The surface covered by this binder is a mostly helical face of a hemerythrin domain-containing protein from a Verrucomicrobiota bacterium. Aromatic and aliphatic side chains lie across neighbouring helices, with polar and charged groups among and around them. The binder is a helical miniprotein of 77 residues.

Target sequence: MKVTDVLASQHTFLRSVFEVIERAMHETERHSDVAAYARLLEGLLRDHAEAEENLLFRPLDIMLTEKGGFSQFYSGHQELDHLLKKPQMEMSAAQARNLLHIAFRFMRSHFESEELMVIPLAEEMFQLESLETLGQAWMRRHTHPAALQSVAAIVADSRVAVAGR

Starting binder sequence: MSKEEIKKFIKEFGLLDENGNFNEEAFEYWLSQFYEIVKKMQKVGIDPGPDAKKSLEEVLEKLLKFFLEVLEYVLKK

Modelled complex:
């Protein structure tokens, strides 16, 4: 897979996570639940941003010699981290939900900007082989050899628990 | 999920190669992404207490069900 395809599919995956969490945060009246959702998102988005920076932004910076610059995308990652920390502070569940909604709007807008500006630029500037090499590097750095057995065990336990109801 | 949504995600996740064959490398990568979510949810649940853990387990169950539906569609094909 090309690194641009990996990025786009990561955004699709994370958008599905956003939808699930958005529904879940309206099903609770506890701030601790909303804070836990924000903390989960913080970890997921930090890992995603690090991969983007190392495997897209830095390679493009080398190719472009400062043309365009990626300061706004790096700054967007910093702002997102800030927005996800806020609802984890002591406040009402309603206040935390409002702050997390703001974070969701920012995340979706940030993803859209990357898809519209960074993906086409990478496709233009890199040869297909380079895009595929970066995509394989991304996938291999984030593949855990034991994950198949671990996830299969979790899936089997969940299906048994659901069926036992 | 509709069959159309499943086909869209199969294409977007790269679970089939250009010949329509199962892409095992992409599948292992996506299982690892799911595994990382599980690990992070377990860490967060320990830190904020048992009530937050229950809420995160519900989120996990919804995501797991979604991924299993996509996987079942791919494997039946």
């Amino acid at each position: 897979m090309k690194v641009t395809d990996v990025l786009a599919s990561q955004h699709t995956f994370l958008r599905s996570v956003f939808e699930v969490i958005e529904r879940a945060m309206h099903e609770t009246e506890r701030h601790s639940d909303v804070a836990a959702y924000a903390r989960l998102l913080e970890g997921l988005l930090r890992d995603h941003a690090e991969a983007e920076e190392n495997l897209l932004f830095r390679p493009l910076d080398i190719m472009l010699t400062e043309k365009g610059g990626f300061s706004q995308f790096y700054s967007g990652h910093q702002e997102l981290d800030h927005l996800l920390k806020k609802p984890q502070m002591e406040m009402s569940a309603a206040q935390a939900r409002n702050l997390l909604h703001i974070a969701f709007r920012f995340m979706r807008s940030h993803f859209e900007s990357e898809e519209l500006m960074v993906i086409p630029l990478a496709e233009e500037m890199f040869q297909l082989e380079s895009l595929e090499t970066l995509g394989q590097a991304w996938m291999r750095r984030h593949t855990h050899p034991a994950a198949l057995q671990s996830v299969a065990a979790i899936v089997a336990d969940s299906r048994v628990a659901v069926a036992g109801r | 999920m509709s069959k159309e949504e499943i086909k869209k995600f199969i294409k977007e996740f790269g679970l089939l190669d250009e010949n329509g064959n199962f892409n095992e490398e992409a599948f292992e990568y996506w299982l690892s992404q799911f595994y990382e979510i599980v690990k992070k949810m377990q860490k967060v649940g320990i830190d904020p207490g048992p009530d937050a853990k229950k809420s995160l387990e519900e989120v996990l169950e919804k995501l797991l069900k979604f991924f299993l539906e996509v996987l079942e569609y791919v494997l039946k094909k």

Nothing here is measured: the structures are predicted, and every effect on binding reflects how a model rates the interface. Each variant carries one replacement and is compared with the parent sequence, the best design up to that point.

In the starting complex, the binder's second helix makes most of the contacts, running from target Met139 past Phe13 and Leu44 to Ala36. The first helix meets target Thr12 and Phe13, while the third lies against target Val17, Val20 and Tyr37.

The first variant changes isoleucine 37 to leucine in the binder's second helix and is predicted to be neutral. Both isomers rest against target Phe13 and Leu44, which suggests that this hydrophobic patch accepts either branching pattern. Nearby, binder Gln33 loses its contact with target Phe13 and its hydrogen bond to the backbone of target His142, with no evident net cost. The parent sequence keeps isoleucine.

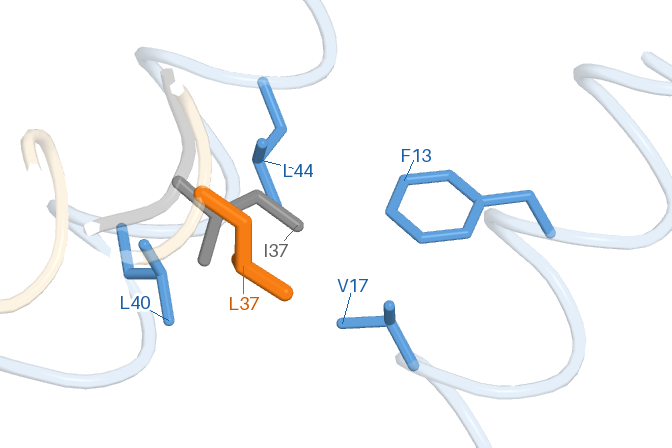
Binder isoleucine 37 (gray) to leucine (orange), with target Phe13, Val17, Leu40 and Leu44 in blue. Throughout, dashed lines are the polar contacts of just the one model drawn; a bond that most other predictions lack is treated as absent in the text.

Shortening glutamate 12 to aspartate in the binder's first helix is predicted to be harmless. Glutamate forms a hydrogen bond with target Thr12, whereas aspartate makes one through its backbone to target Ser9. The charge is preserved and one polar contact replaces another, which may explain the even result. The replacement is not carried forward.

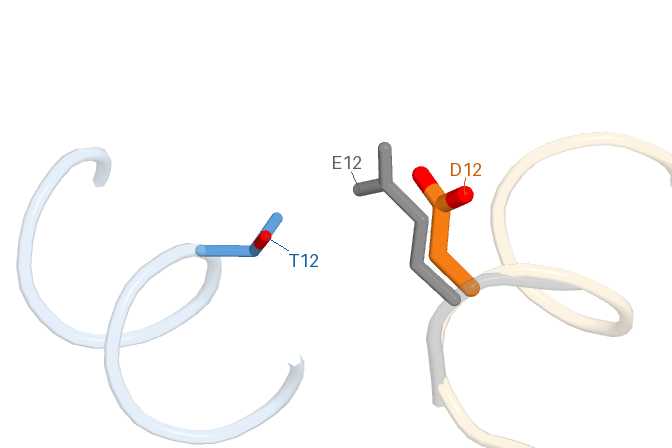
Binder glutamate 12 to aspartate, beside target Thr12.

In the binder's third helix, a variant taking aspartate 51 to glutamine performs on a par with the parent sequence in silico. The acidic side chain lies against target Arg30, and the longer, neutral amide lies against target Glu27 instead. Neither pairing appears to be preferred, and aspartate stays.

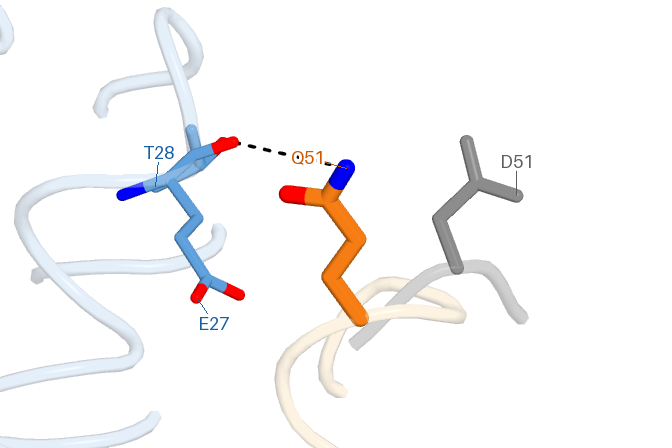
Binder aspartate 51 to glutamine near target Glu27 and Thr28, with the old binder superimposed on the new pose.

Replacement of phenylalanine 13 to asparagine in the binder's first helix is predicted to be deleterious. The original ring presses against Thr12 and Phe13 of the target. Asparagine gives up both contacts for a hydrogen bond to target Ser9, and binder Trp30 also comes away from target Ser9 and Gln10. A small polar group probably cannot make up for the nonpolar surface that the ring buries, and the variant is set aside.

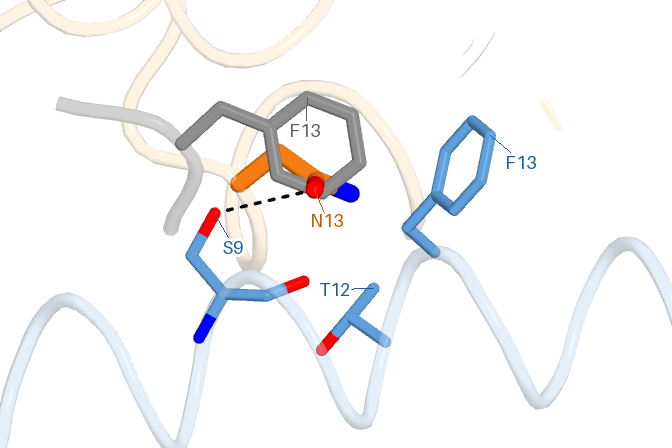
Binder phenylalanine 13 to asparagine, with target Ser9, Thr12 and Phe13.

Changing aspartate 47 to asparagine, at the end of the binder's second helix, leaves the design about level by the score. Neither residue has a persistent partner on the target in this comparison, so removing the charge breaks no steady interaction there. Binder Ile46 gains contact with target Tyr37 and Leu40, but the Phe13 rings of the two chains separate and binder Ser55 leaves target Tyr37. These shifts may offset one another, and the parent sequence stands.

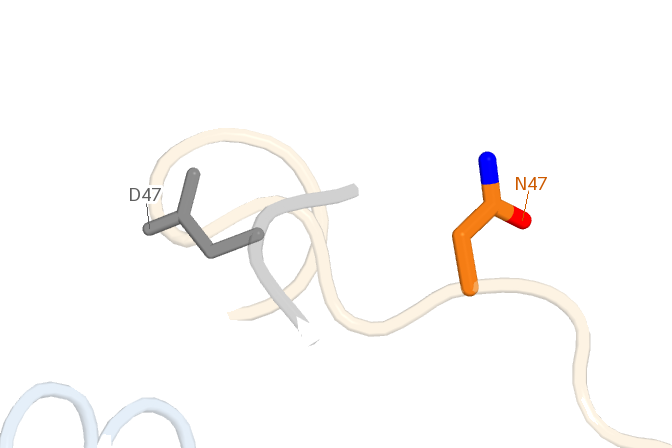
Binder aspartate 47 to asparagine, with the old binder overlaid on the new pose and no target residue near enough to show.

The variant that converts proline 48 to alanine, in the loop between the binder's second and third helices, is far superior by the score. Direct contacts do not explain the gain: both residues only graze target Ala36, and binder Gln33 loses its contact with target Phe13. Proline restricts backbone rotation and lacks an amide hydrogen, so alanine may let the turn and its flanking helices settle more favorably. This variant becomes the parent sequence.

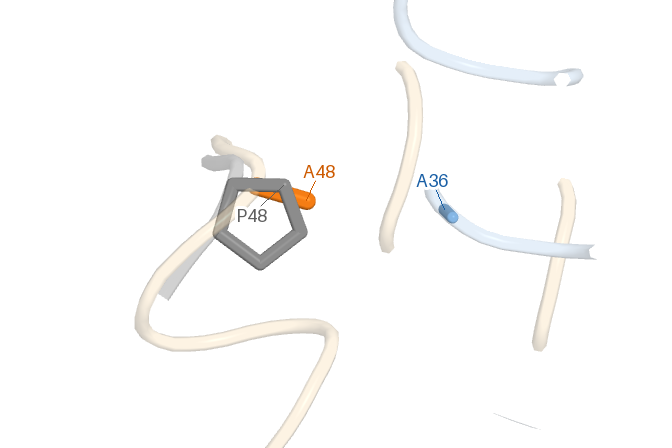
Binder proline 48 to alanine, next to target Ala36.

With Ala48 in place, changing the adjacent binder residue, glycine 49 to serine, is predicted to be harmful. Glycine has no lasting contact with the target, while serine touches target Arg30 and hydrogen-bonds to target Asp33 through both backbone and side chain. Elsewhere, however, binder Phe9, Asp47 and Asp51 lose their respective contacts with target Thr12, Arg39 and Arg30. Those losses may outweigh the new bonds, or the turn may need backbone angles that glycine adopts more easily. Glycine is retained.

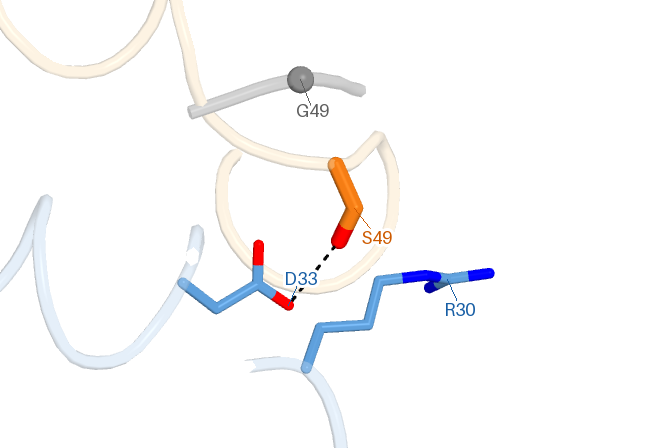
Binder glycine 49 to serine beside target Arg30 and Asp33, with the old binder superimposed on the new pose.

Binder glutamate 12 to aspartate, now tested in the Ala48 background, is predicted to be neutral. The hydrogen bond to target Thr12 disappears, and the shorter residue only brushes target Met1, Ser9 and Thr12. Since no new bond takes its place this time, the original one seems to contribute little. The parent sequence is unchanged.

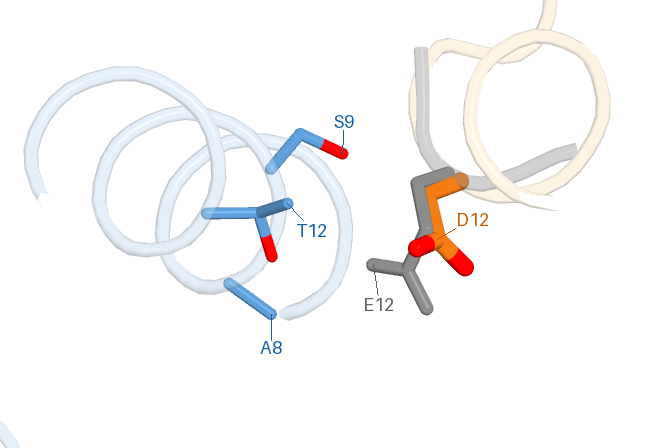
Binder glutamate 12 to aspartate, with target Ala8, Ser9 and Thr12.

Enlarging alanine 26 to isoleucine, early in the binder's second helix, makes no appreciable difference in silico. Alanine scarcely reaches target Met1 and Met139, and isoleucine sits against both. The added hydrophobic contact comes with the loss of a salt bridge between binder Glu25 and target Arg140, and a beta-branched residue is generally less suited to a helix than alanine. Gains and costs plausibly cancel, and alanine remains.

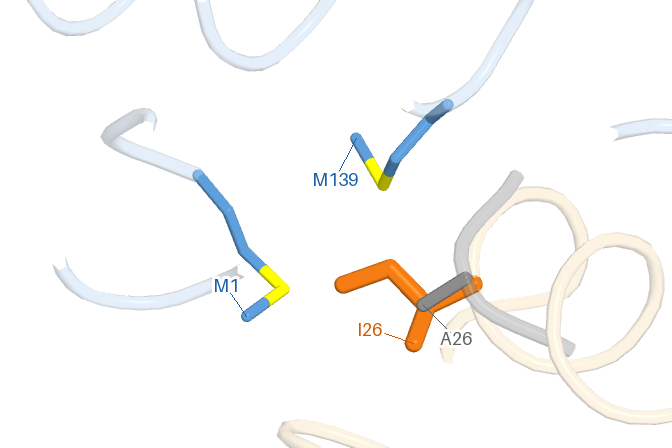
Binder alanine 26 to isoleucine, with target Met1 and Met139.

A variant changing the binder's phenylalanine 13 to methionine is comparable to the parent sequence by the score. The ring at this stage contacts only target Phe13, while the flexible thioether chain spreads over target Ser9, Thr12 and Phe13. Binder Gln33 regains target Phe13 but loses its hydrogen bond to target Gln10. Methionine is not adopted, although its contrast with asparagine suggests that nonpolar bulk matters more here than aromaticity.

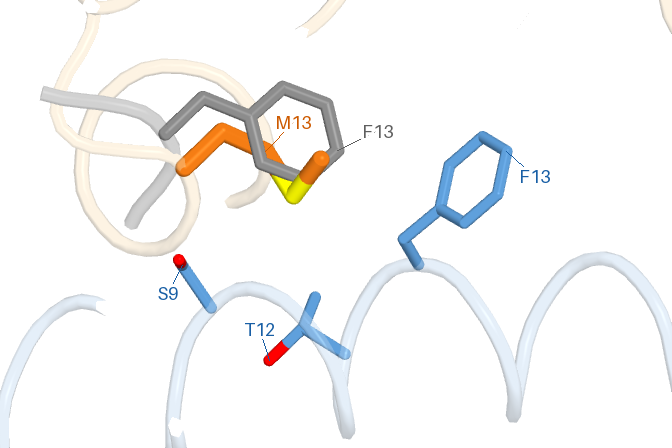
Binder phenylalanine 13 to methionine, with target Ser9, Thr12 and Phe13.

A charge reversal in the binder's second helix, glutamate 36 to lysine, is predicted to be neither helpful nor harmful. Glutamate lies close to the like-charged target Asp47, but it also rests on target His144 and hydrogen-bonds to it. Lysine has none of these interactions and merely skims target His142. Relief from repulsion may thus be balanced by the loss of the histidine contact, and glutamate is kept.

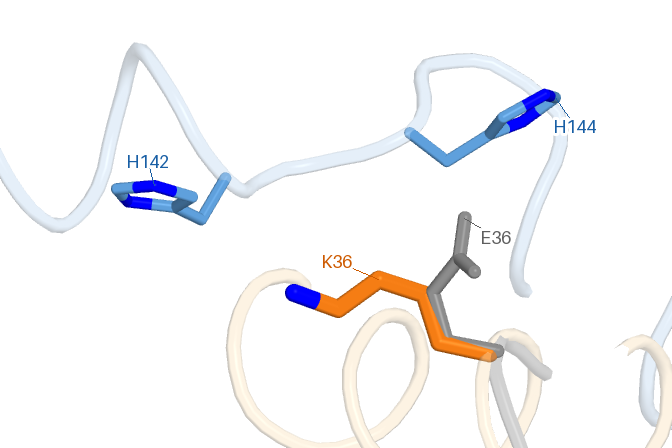
Binder glutamate 36 to lysine, with target His142 and His144.

Converting the binder's phenylalanine 13 to tyrosine is predicted to be harmless. The ring keeps its contact with target Phe13 and adds target Thr12, while a salt bridge appears elsewhere between binder Glu61 and target Arg165. A polar hydroxyl seems acceptable as long as a large nonpolar body comes with it. The variant offers no clear advantage and is not taken forward.

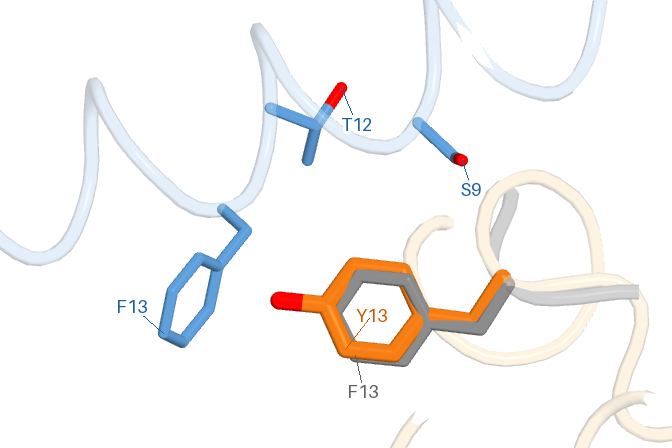
Binder phenylalanine 13 to tyrosine, with target Ser9, Thr12 and Phe13.

The variant with phenylalanine 27 to aspartate, in the binder's second helix, roughly matches the parent sequence in silico. Phenylalanine leans on Val151, toward the target's C terminus, and aspartate finds no regular partner. Tolerance of so drastic a change implies that this hydrophobic contact is peripheral to recognition. The parent sequence keeps its phenylalanine.

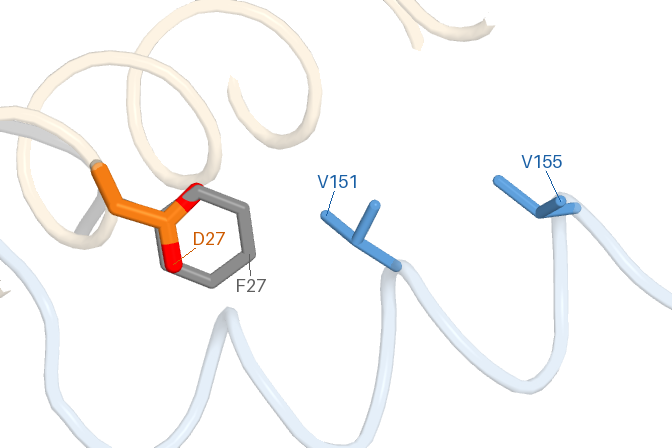
Binder phenylalanine 27 to aspartate, with target Val151 and Val155.

Removing a hydroxyl from the same binder helix, tyrosine 29 to phenylalanine, is predicted to be beneficial. Tyrosine sits among target Val6, Trp138, Met139 and His142, with hydrogen bonds to target Gln10 and Trp138. Phenylalanine forfeits those bonds and the histidine contact, keeps the other packing partners, and now also fits against target Ser9 and Gln10. In this largely nonpolar pocket, the hydroxyl's bonds may not repay the cost of stripping away its water.

The surroundings adjust as well and may share in the effect. Binder Phe13 gains a backbone hydrogen bond to target Ser9, and binder Glu25 trades its salt bridge with target Arg140 for packing and a hydrogen bond at target Met1. Phe29 joins Ala48 in the parent sequence.

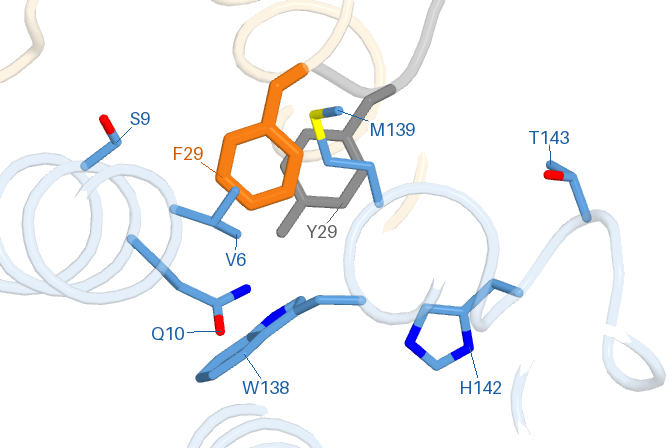
Binder tyrosine 29 to phenylalanine, among target Val6, Ser9, Gln10, Trp138, Met139 and His142.

In the binder's third helix, the variant with leucine 56 to lysine underperforms in silico by a wide margin. Leucine lies on target Ala36 and Tyr37, whereas lysine holds no stable contact. The binder shifts on the target, and even the distant bonds from binder Phe13 and Glu25 to target Ser9 and Met1 are lost. The likely reading is that leucine is a hydrophobic anchor in a place that cannot accommodate a charge. The replacement is discarded.

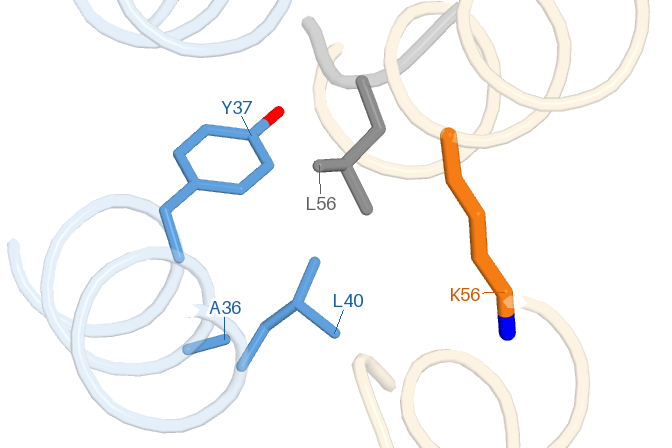
Binder leucine 56 to lysine, with target Ala36, Tyr37 and Leu40.

Binder isoleucine 37 to leucine, repeated alongside Phe29 and Ala48, is predicted to be neutral. Isoleucine now touches target Phe13, Val17 and Leu44, and leucine exchanges the valine for target Leu40. The two isomers appear to cover this patch about equally well in both backgrounds, and isoleucine stays.

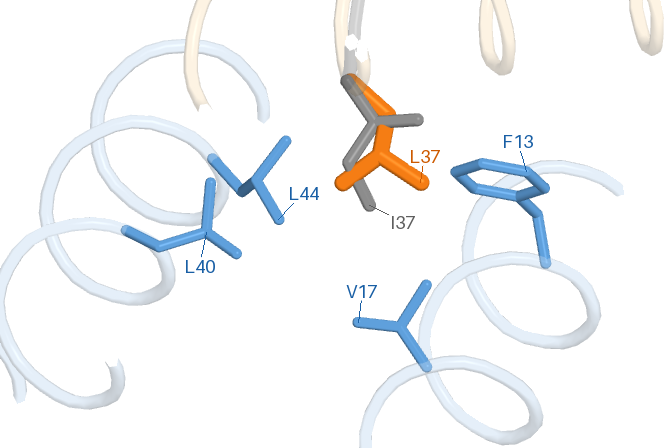
Binder isoleucine 37 to leucine among target Phe13, Val17, Leu40 and Leu44, with the old binder overlaid on the new pose.

Trimming leucine 60 to valine in the binder's third helix gives a variant that is inferior by the score. Neither residue consistently meets the target, so the cause is presumably indirect. Valine is smaller and a poorer helix former, and it may disturb the packing between the binder's own helices. In keeping with this, target Leu40 changes partner from binder Met41 to Leu56, and target His142 from binder Glu36 to Phe29. Leucine is retained.

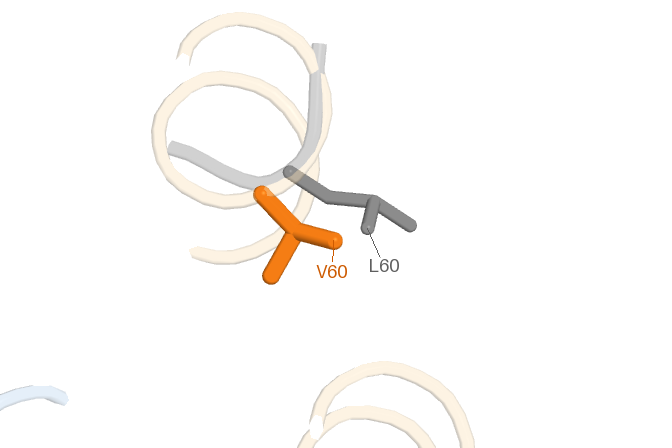
Binder leucine 60 to valine, with the old binder superimposed on the new pose and no target residue close enough to show.

The best design overall carries two replacements, proline 48 to alanine and tyrosine 29 to phenylalanine. It greatly outperforms the starting binder in silico, and its interface is predicted with confidence.

Final binder sequence: MSKEEIKKFIKEFGLLDENGNFNEEAFEFWLSQFYEIVKKMQKVGIDAGPDAKKSLEEVLEKLLKFFLEVLEYVLKK

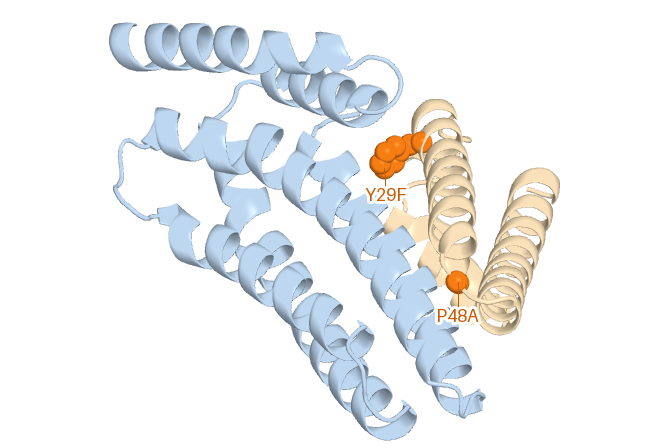
The final complex, with the target in pale blue, the binder in pale orange and the side chains of binder Phe29 and Ala48 as orange spheres.

Against this target, the predictions favor a binder that lays nonpolar side chains along the helical face. Binder position 29 does better with phenylalanine than tyrosine in the pocket of target Val6, Trp138 and Met139. Position 13 calls for a large, mostly nonpolar residue against target Phe13, with phenylalanine, methionine and tyrosine all serving. Position 37 takes isoleucine or leucine over target Phe13 and Leu44, and position 56 favors leucine on target Ala36 and Tyr37. Modelled salt bridges from binder Lys40, Asp47 and Lys62 to target Asp47, Arg39 and Glu27, respectively, border this core, although their individual worth is not established.

Within the binder, the predictions favor alanine at 48 and glycine at 49 in the loop, and leucine at 60 behind the interface, while positions 12, 26, 27, 36, 47 and 51 tolerate the replacements tried. They disfavor proline at 48, serine at 49, a small polar residue at 13, lysine at 56 and valine at 60. Extra hydrogen bonds are not expected to improve binding where they come at the expense of nonpolar packing or the fit of the loop.